Reading a greasy strand and its charged rim: a nanobody against an AU-1/Ribonuclease E/G domain protein

The landmark of this site is an arginine in a loop, a long positive side chain at the rim of a mostly greasy surface. It belongs to an AU-1/Ribonuclease E/G domain-containing protein from seed plants (Spermatophyta), and the chain used here may be only one domain of it.

Target sequence: MFGQGTSQEKAILDVNLEAAKQIARELRLRDIGGIIVVDFIDMTDDSNKRLIYEEMKKAVEKDRSTVGVSELSKLGLMEITRKRVMCY

The binder is a nanobody, a single antibody domain that grips mainly with its loops. Residues are numbered sequentially along each chain.

Starting nanobody: QVQLVESGGGLVQPGGSLRLSCAASGFTVGNYLMGWFRQDPGKEREFVAALIGPRGVTAYADSVKGRFTISRDNAKNTLYLQMNNPKPEDTAVYYCARDDLSFITWDKEMYDYWGQGTQVTVSS

Predicted structure:
Amino acid sequence: MFGQGTSQEKAILDVNLEAAKQIARELRLRDIGGIIVVDFIDMTDDSNKRLIYEEMKKAVEKDRSTVGVSELSKLGLMEITRKRVMCY
Amino acid sequence: QVQLVESGGGLVQPGGSLRLSCAASGFTVGNYLMGWFRQDPGKEREFVAALIGPRGVTAYADSVKGRFTISRDNAKNTLYLQMNNPKPEDTAVYYCARDDLSFITWDKEMYDYWGQGTQVTVSS
């Protein structure tokens, strides 16, 4: 398991992992649709960036909708696409 | 009380430039998701650009990318949309919007406060 860097880097990773969980929950609870762009706290370790990506993928699995998740960009941005469950 | 007041709209020629302003009161723009939307008569409002967070992360609709720039001035508590090289299809009422989400969304239904709008007309 990668992602056990310095105590500062671990703290940033933990914040980003929790943010991924909270964002996935908010998308589901508010039934947010369309394109979403998330700005995670900057990380330099590619293995940690992958952990954030995998955490988001896991967090959206329980969503009733189809959710697409991109890998983090060089700038730490993740693009999410979600189809709204409640159609009007 | 939260207020958003757009200004700076008007008539512009193709290839020119125009800067829209959105003066905010009742909250600090730097602490919120801020967006610009636009609307043609008889159509739904469509996403133009958004800006969020201390780093000023931005996103743009494909139709305006490279031509429009969203920015803010925290000291003046004002959001801007710089419209360079406007085209006749950019003619619309432009709205400033706010929400307390921690991420950018193109979904107009998520924004909780809106301005009154400012008309931009690009001559043909």

That arginine is the target's R84. Nearby run a strand, I35 to D39, and a helix carrying I23, E26, L27 and R30. In the starting model, the binder's third loop (CDR3, which includes positions 99 to 110) lies along the strand, while its second loop (CDR2, which includes 52 to 57) reaches D39. The structures and the outcomes below are all computed predictions of interface quality; no experiment backs them.

Problem: The baseline is the starting design. In CDR3, E109 only grazes the target's R84, and M110 rests on R30 and I32. What happens with two swaps together, E to D at position 109 and M to E at position 110?

Solution: The predicted effect is positive, and this mutant becomes the baseline. D109 now forms a salt bridge with R84, and E110 forms one with R30 while still packing on R30 and I32. Acids facing arginines probably help, though the pair doesn't show which swap matters more.

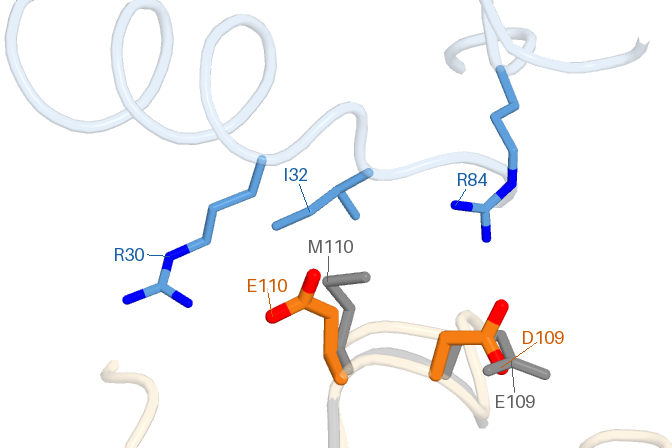
Close-up of E109D and M110E with the target's R30, I32 and R84; the old side chains are gray, the new ones orange and the target's residues blue. Throughout, dashed lines are the polar contacts of just the one model drawn; the text follows the consensus of the predictions, so the two can differ.

Problem: E110 now pairs with R30 and covers I32. Could an aromatic ring do the job, with E to Y at position 110?

Solution: Predicted affinity decreases sharply, so the baseline stays. The model finds no placement it trusts, which leaves no new contacts to read. A likely factor is the lost negative charge opposite R30.

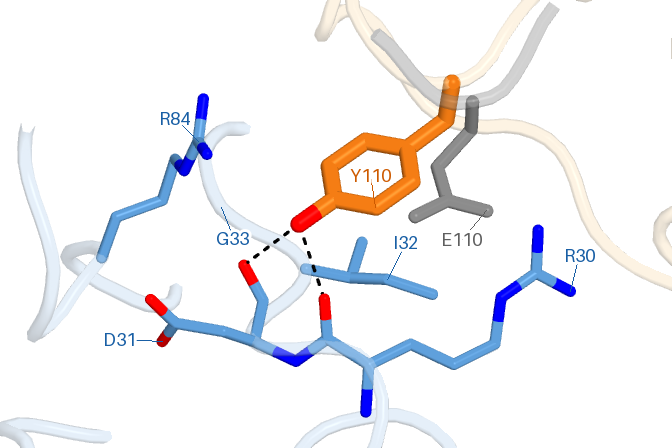
Close-up of E110Y with the target's R30, D31, I32, G33 and R84.

Problem: T105, in mid-CDR3, lightly touches the target's I32, G33, I35 and I36. These are mostly greasy neighbors. What does a large greasy side chain do here, with T to F at position 105?

Solution: The predicted effect is strongly negative, and the baseline is unchanged. Again the model settles on no reliable pose. Phenylalanine is much bulkier than threonine, so size is the probable obstacle.

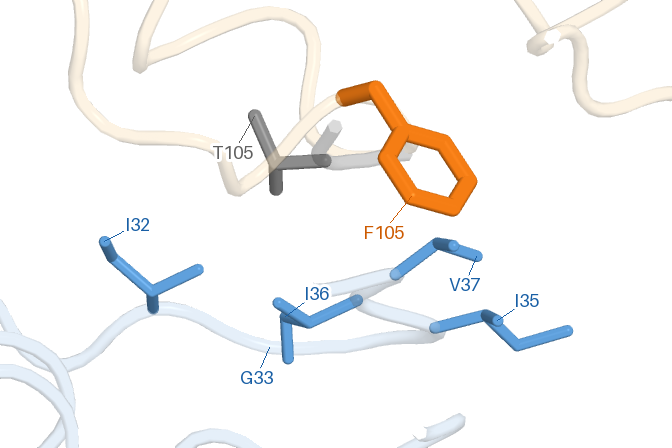
Close-up of T105F, laid onto the earlier design's pose, with the target's I32, G33, I35, I36 and V37.

Problem: F103 reaches into the greasiest part of the site, packing on I23, L27, I32, I36 and V38. Is a smaller greasy residue enough, with F to V at position 103?

Solution: It isn't, according to the model: predicted affinity drops by a wide margin and the baseline holds. No dependable pose emerges. Valine is probably too small to cover what the phenylalanine covers.

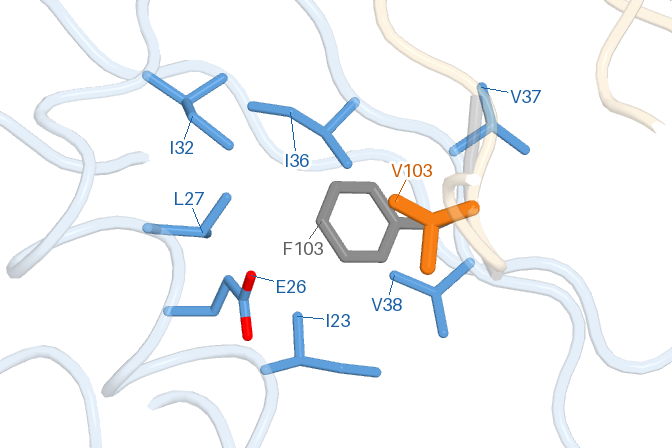
Close-up of F103V with the target's I23, E26, L27, I32, I36, V37 and V38.

Problem: W106 packs on the target's I35, and its backbone hydrogen-bonds to the backbone of I35. How does a smaller aromatic compare, with W to F at position 106?

Solution: Predicted affinity increases, and the mutant is the new baseline. F106 keeps both contacts with I35. Nearby, L101 now packs on R30 and F103 adds E26 to its neighbors. The smaller ring may let the loop settle more closely, but that is only an inference.

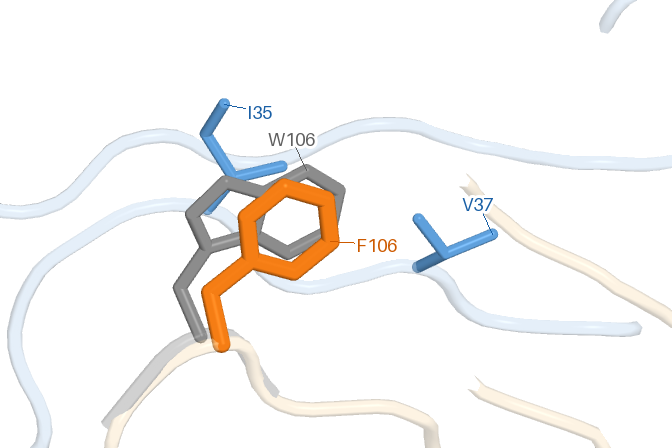
Close-up of W106F with the target's I35 and V37.

Problem: L101 packs on R30, and E110 both pairs with R30 and packs on it and I32. What if the acid moves, through L to E at position 101 and E to M at position 110?

Solution: The predicted effect is close to neutral, so the baseline is kept. E101 forms a salt bridge with R30 but sits near E26, which is also negative, while M110 packs only on I32. One acid seems to stand in for the other in facing R30, although the two swaps can't be judged separately.

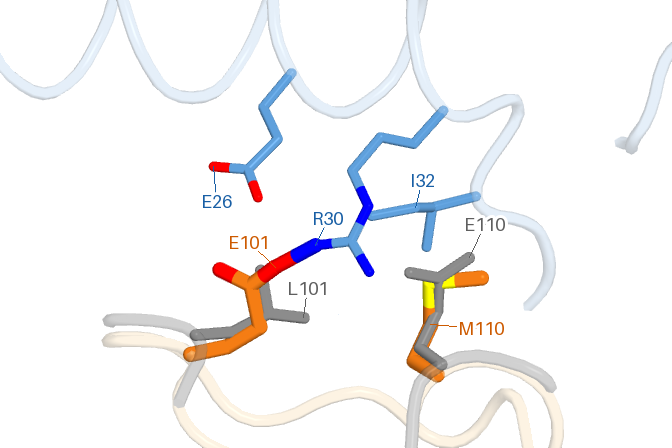
Close-up of L101E and E110M with the target's E26, R30 and I32.

Problem: I52 in CDR2 has no steady contact with the target. Does a swap between two greasy residues of equal size, I to L at position 52, register at all?

Solution: It does: the predicted effect is positive, and this mutant becomes the baseline. L52 makes no steady target contact either, and E110 loses its packing on R30 while keeping the salt bridge. The contacts don't explain the gain.

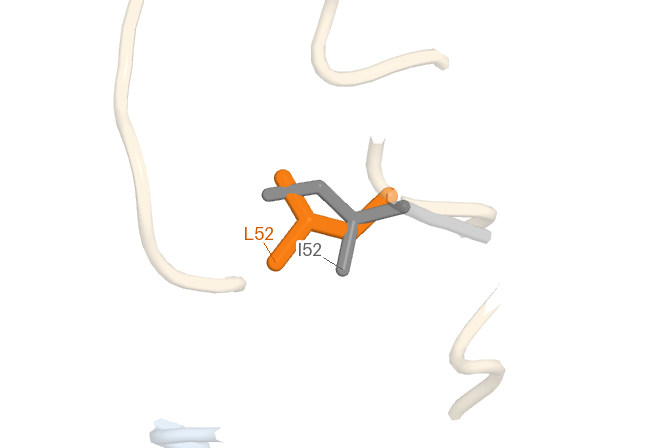
Close-up of I52L, with no target residue near enough to be drawn.

Problem: F106 packs on I35 and holds it through a backbone-to-backbone hydrogen bond. Can a polar side chain sit there, with F to Q at position 106?

Solution: Predicted affinity falls steeply, and the baseline stands. Q106 still packs on I35, but the backbone hydrogen bond is gone; elsewhere, R55 gains packing on D39. A polar side chain is probably a poor match for greasy I35.

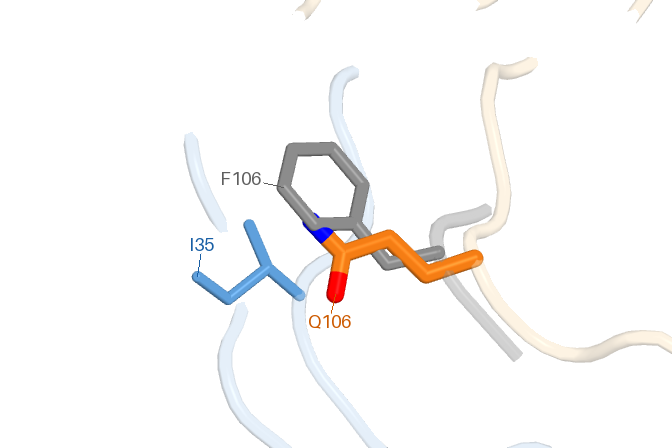
Close-up of F106Q with the target's I35.

Problem: D99 has no steady target contact, whereas F103 packs on I23, E26, L27, I32, I36 and V38. What follows from D to E at position 99 together with F to L at position 103?

Solution: The predicted effect is heavily negative, and the baseline remains. Neither new residue has a pose the model trusts. Losing the aromatic ring at 103 is a plausible cause, but the accompanying swap at 99 leaves the blame unsettled.

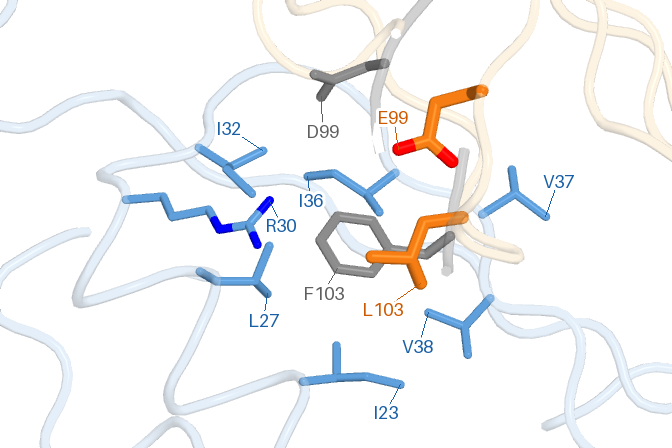
Close-up of D99E and F103L with the target's I23, L27, R30, I32, I36, V37 and V38.

Problem: The same F103 can be tested alone with a small, partly polar residue. What does F to T at position 103 do to that greasy contact?

Solution: Predicted affinity decreases greatly, so nothing is carried forward. T103 keeps I23, I36 and V38 but gives up E26, L27 and I32. D100 gains a salt bridge with R30, and L101 gains packing on E26 and I32, yet these don't make up for it in the prediction. The lost greasy bulk is the likely reason.

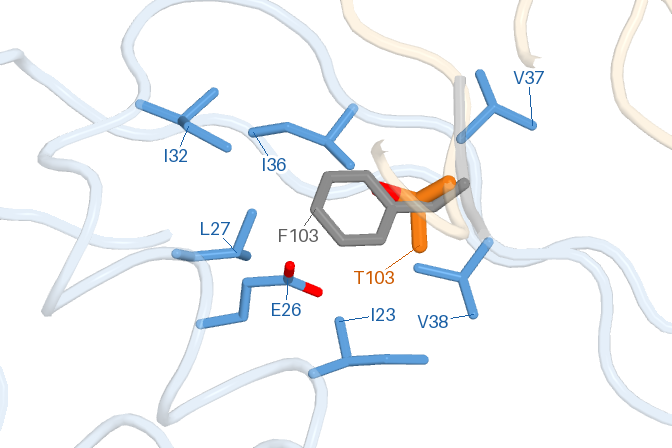
Close-up of F103T with the target's I23, E26, L27, I32, I36, V37 and V38.

Problem: In CDR2, R55 forms salt bridges with the target's D39 and D42. In CDR3, L101 packs on R30. What happens when R becomes F at position 55 and L becomes K at position 101?

Solution: The mutant does far worse in the prediction, and the baseline is untouched. No trustworthy pose remains for either residue. The pair removes a positive charge facing two acids and brings another toward R30; either change could hurt, and this mutant can't separate them.

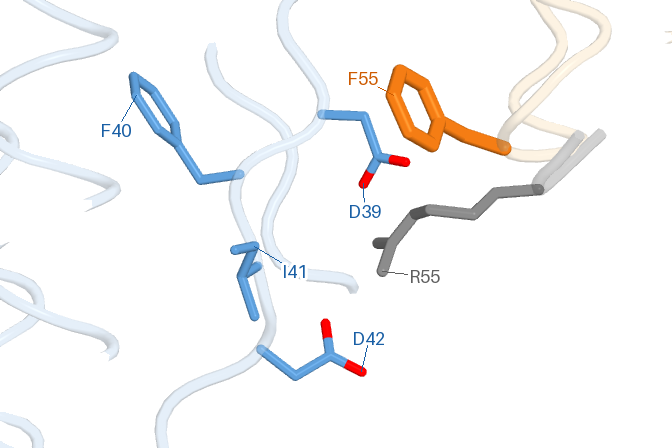
Close-up of R55F, laid onto the earlier design's pose, with the target's D39, F40, I41 and D42.

Problem: R55 can also be changed by itself. With D39 and D42 opposite, how does an uncharged, greasy side chain fare, through R to L at position 55?

Solution: The predicted effect is again strongly negative, and the baseline stays put. L55 merely brushes D39, both salt bridges vanish, and nearby V57 loses its packing on L77. The missing positive charge is the probable cause.

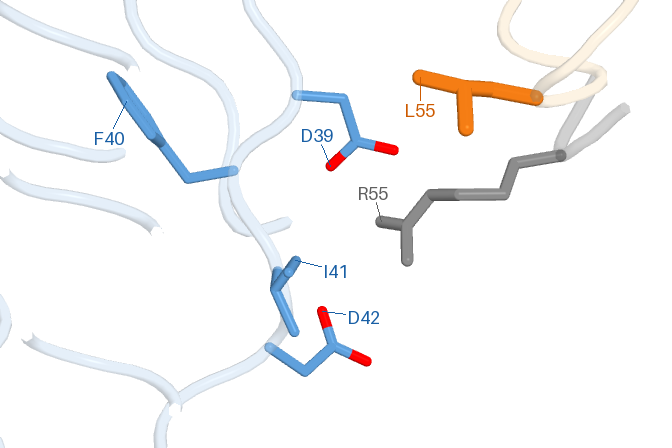
Close-up of R55L with the target's D39, F40, I41 and D42.

Problem: D107 hydrogen-bonds to the backbone of G33, packs on G33 and forms a salt bridge with R84. Can a big aromatic replace this compact acid, with D to W at position 107?

Solution: Predicted affinity drops markedly, and the baseline doesn't change. The whole pose shifts: W107 hardly meets I32 and G33, I104 loses its packing on V37, and D109 loses its salt bridge with R84. Tryptophan is probably too bulky beside G33.

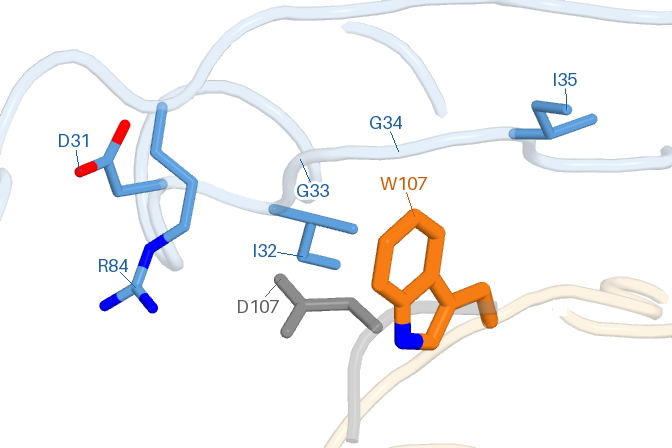
Close-up of D107W with the target's D31, I32, G33, G34, I35 and R84.

Problem: The baseline has changed since tyrosine was tried at 110. E110 still pairs with R30 and packs on I32. Does E to Y at position 110 fare differently now?

Solution: No, the predicted effect is still severely negative, and the baseline is retained. This time the pose is readable and rich in contacts: Y110 hydrogen-bonds to R84 and to the backbone of R30 and D31, and packs on R30, I32 and R84, while D109 packs on R84. These contacts don't account for the fall, though the lost charge opposite R30 remains a candidate.

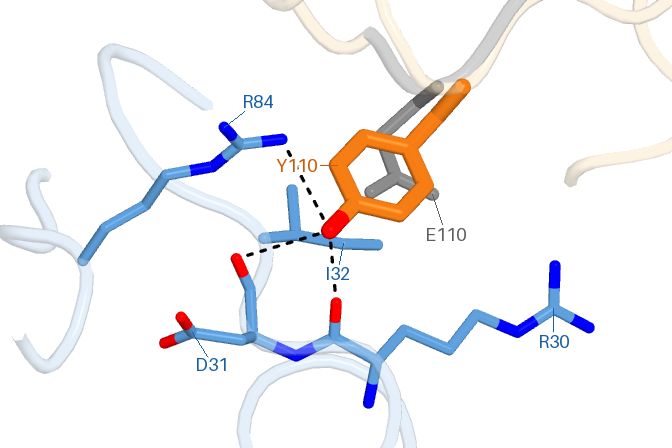
Close-up of E110Y in the later baseline, with the target's R30, D31, I32 and R84.

Problem: T105 still makes only light contact with I32, G33, I35 and I36. What does a greasy residue of about the same size do, with T to V at position 105?

Solution: Predicted affinity increases, and the mutant becomes the baseline. V105 now packs on I32 and I36. Trading a polar group for a greasy one without adding bulk probably suits these isoleucines.

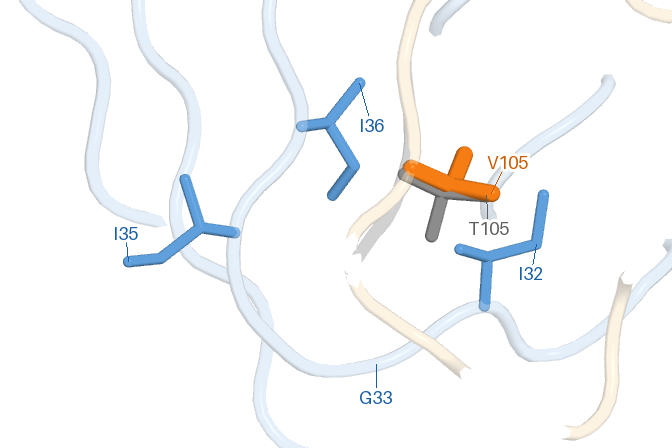
Close-up of T105V with the target's I32, G33, I35 and I36.

Problem: I104 packs on V37 in the middle of the strand, and its backbone hydrogen-bonds to the backbone of V37. Can a long charged side chain take this place, with I to R at position 104?

Solution: The predicted effect is strongly negative, and the baseline survives. No confident placement is left to examine. A positive charge is likely a poor partner for greasy V37.

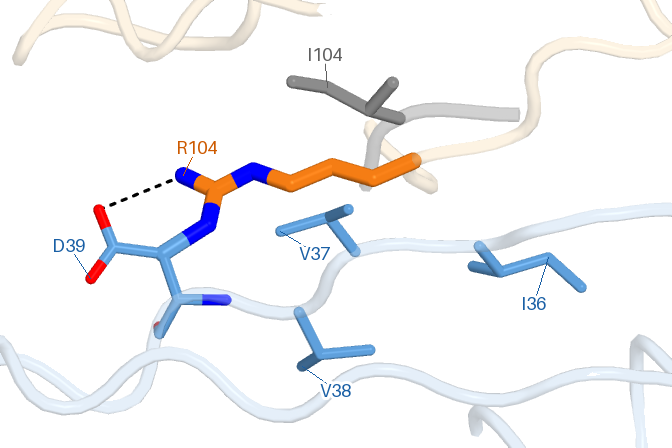
Close-up of I104R with the target's I36, V37, V38 and D39.

Problem: Now I104 becomes large and aromatic while D107, the partner of G33 and R84, keeps its charge but grows longer. What do I to W at position 104 and D to E at position 107 do together?

Solution: Predicted affinity collapses, and the baseline stays in place. The model trusts no pose for either residue. Added size at one or both positions may be the trouble, but the mutant doesn't say which.

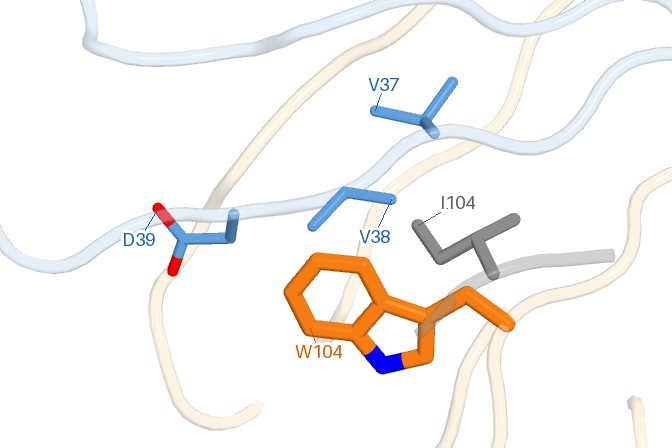
Close-up of I104W, made together with D107E, with the target's V37, V38 and D39.

Problem: D107 alone can lose its charge and keep its size. What becomes of its links to G33 and R84 with D to N at position 107?

Solution: The predicted effect is roughly nil, so the baseline is kept. N107 retains the hydrogen bond to the backbone of G33 but loses the packing there and the salt bridge with R84, and V105 loses its packing on I32 and I36. D109 still pairs with R84, which may cushion the loss.

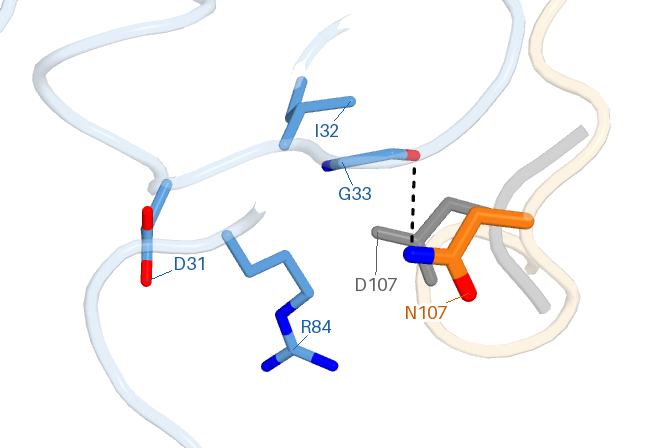
Close-up of D107N with the target's D31, I32, G33 and R84.

The best design is therefore the baseline that carries I52L, T105V, W106F, E109D and M110E. It is predicted to be far better than the start, with a confidently modelled interface.

Final nanobody: QVQLVESGGGLVQPGGSLRLSCAASGFTVGNYLMGWFRQDPGKEREFVAALLGPRGVTAYADSVKGRFTISRDNAKNTLYLQMNNPKPEDTAVYYCARDDLSFIVFDKDEYDYWGQGTQVTVSS

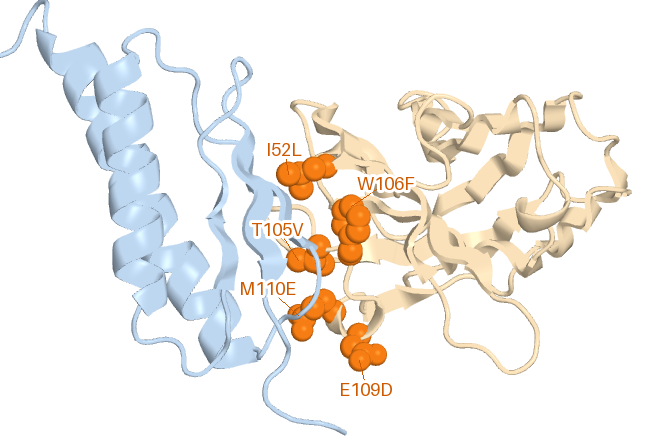
The whole final complex, with the target pale blue, the binder pale orange and the side chains that differ from the start shown as orange spheres.

What does this target want from a binder? The predictions favor a greasy center with charges matched around it. At 103, they favor phenylalanine, which packs on I23, E26, L27, I32, I36 and V38; valine and threonine fall far short, and leucine fails alongside a second swap. At 104, isoleucine suits V37, and arginine should be avoided; tryptophan fails too, but only in company with another change. At 105, a small greasy valine is preferred to threonine, and phenylalanine is to be avoided. At 106, phenylalanine is favored over tryptophan, and glutamine does badly against I35.

Around that center, charge and size matter. At 55, the predictions favor arginine facing D39, and leucine loses that pairing. At 107, a compact side chain that can hydrogen-bond to the backbone of G33 is enough, whether aspartate or asparagine, while tryptophan is a poor choice. Aspartate at 109 and glutamate at 110 answer R84 and R30, but they arrive together, so their separate shares are unknown. Tyrosine at 110 is best avoided, while methionine there is tolerated when a glutamate at 101 faces R30. Leucine at 52 helps for reasons the contacts don't reveal.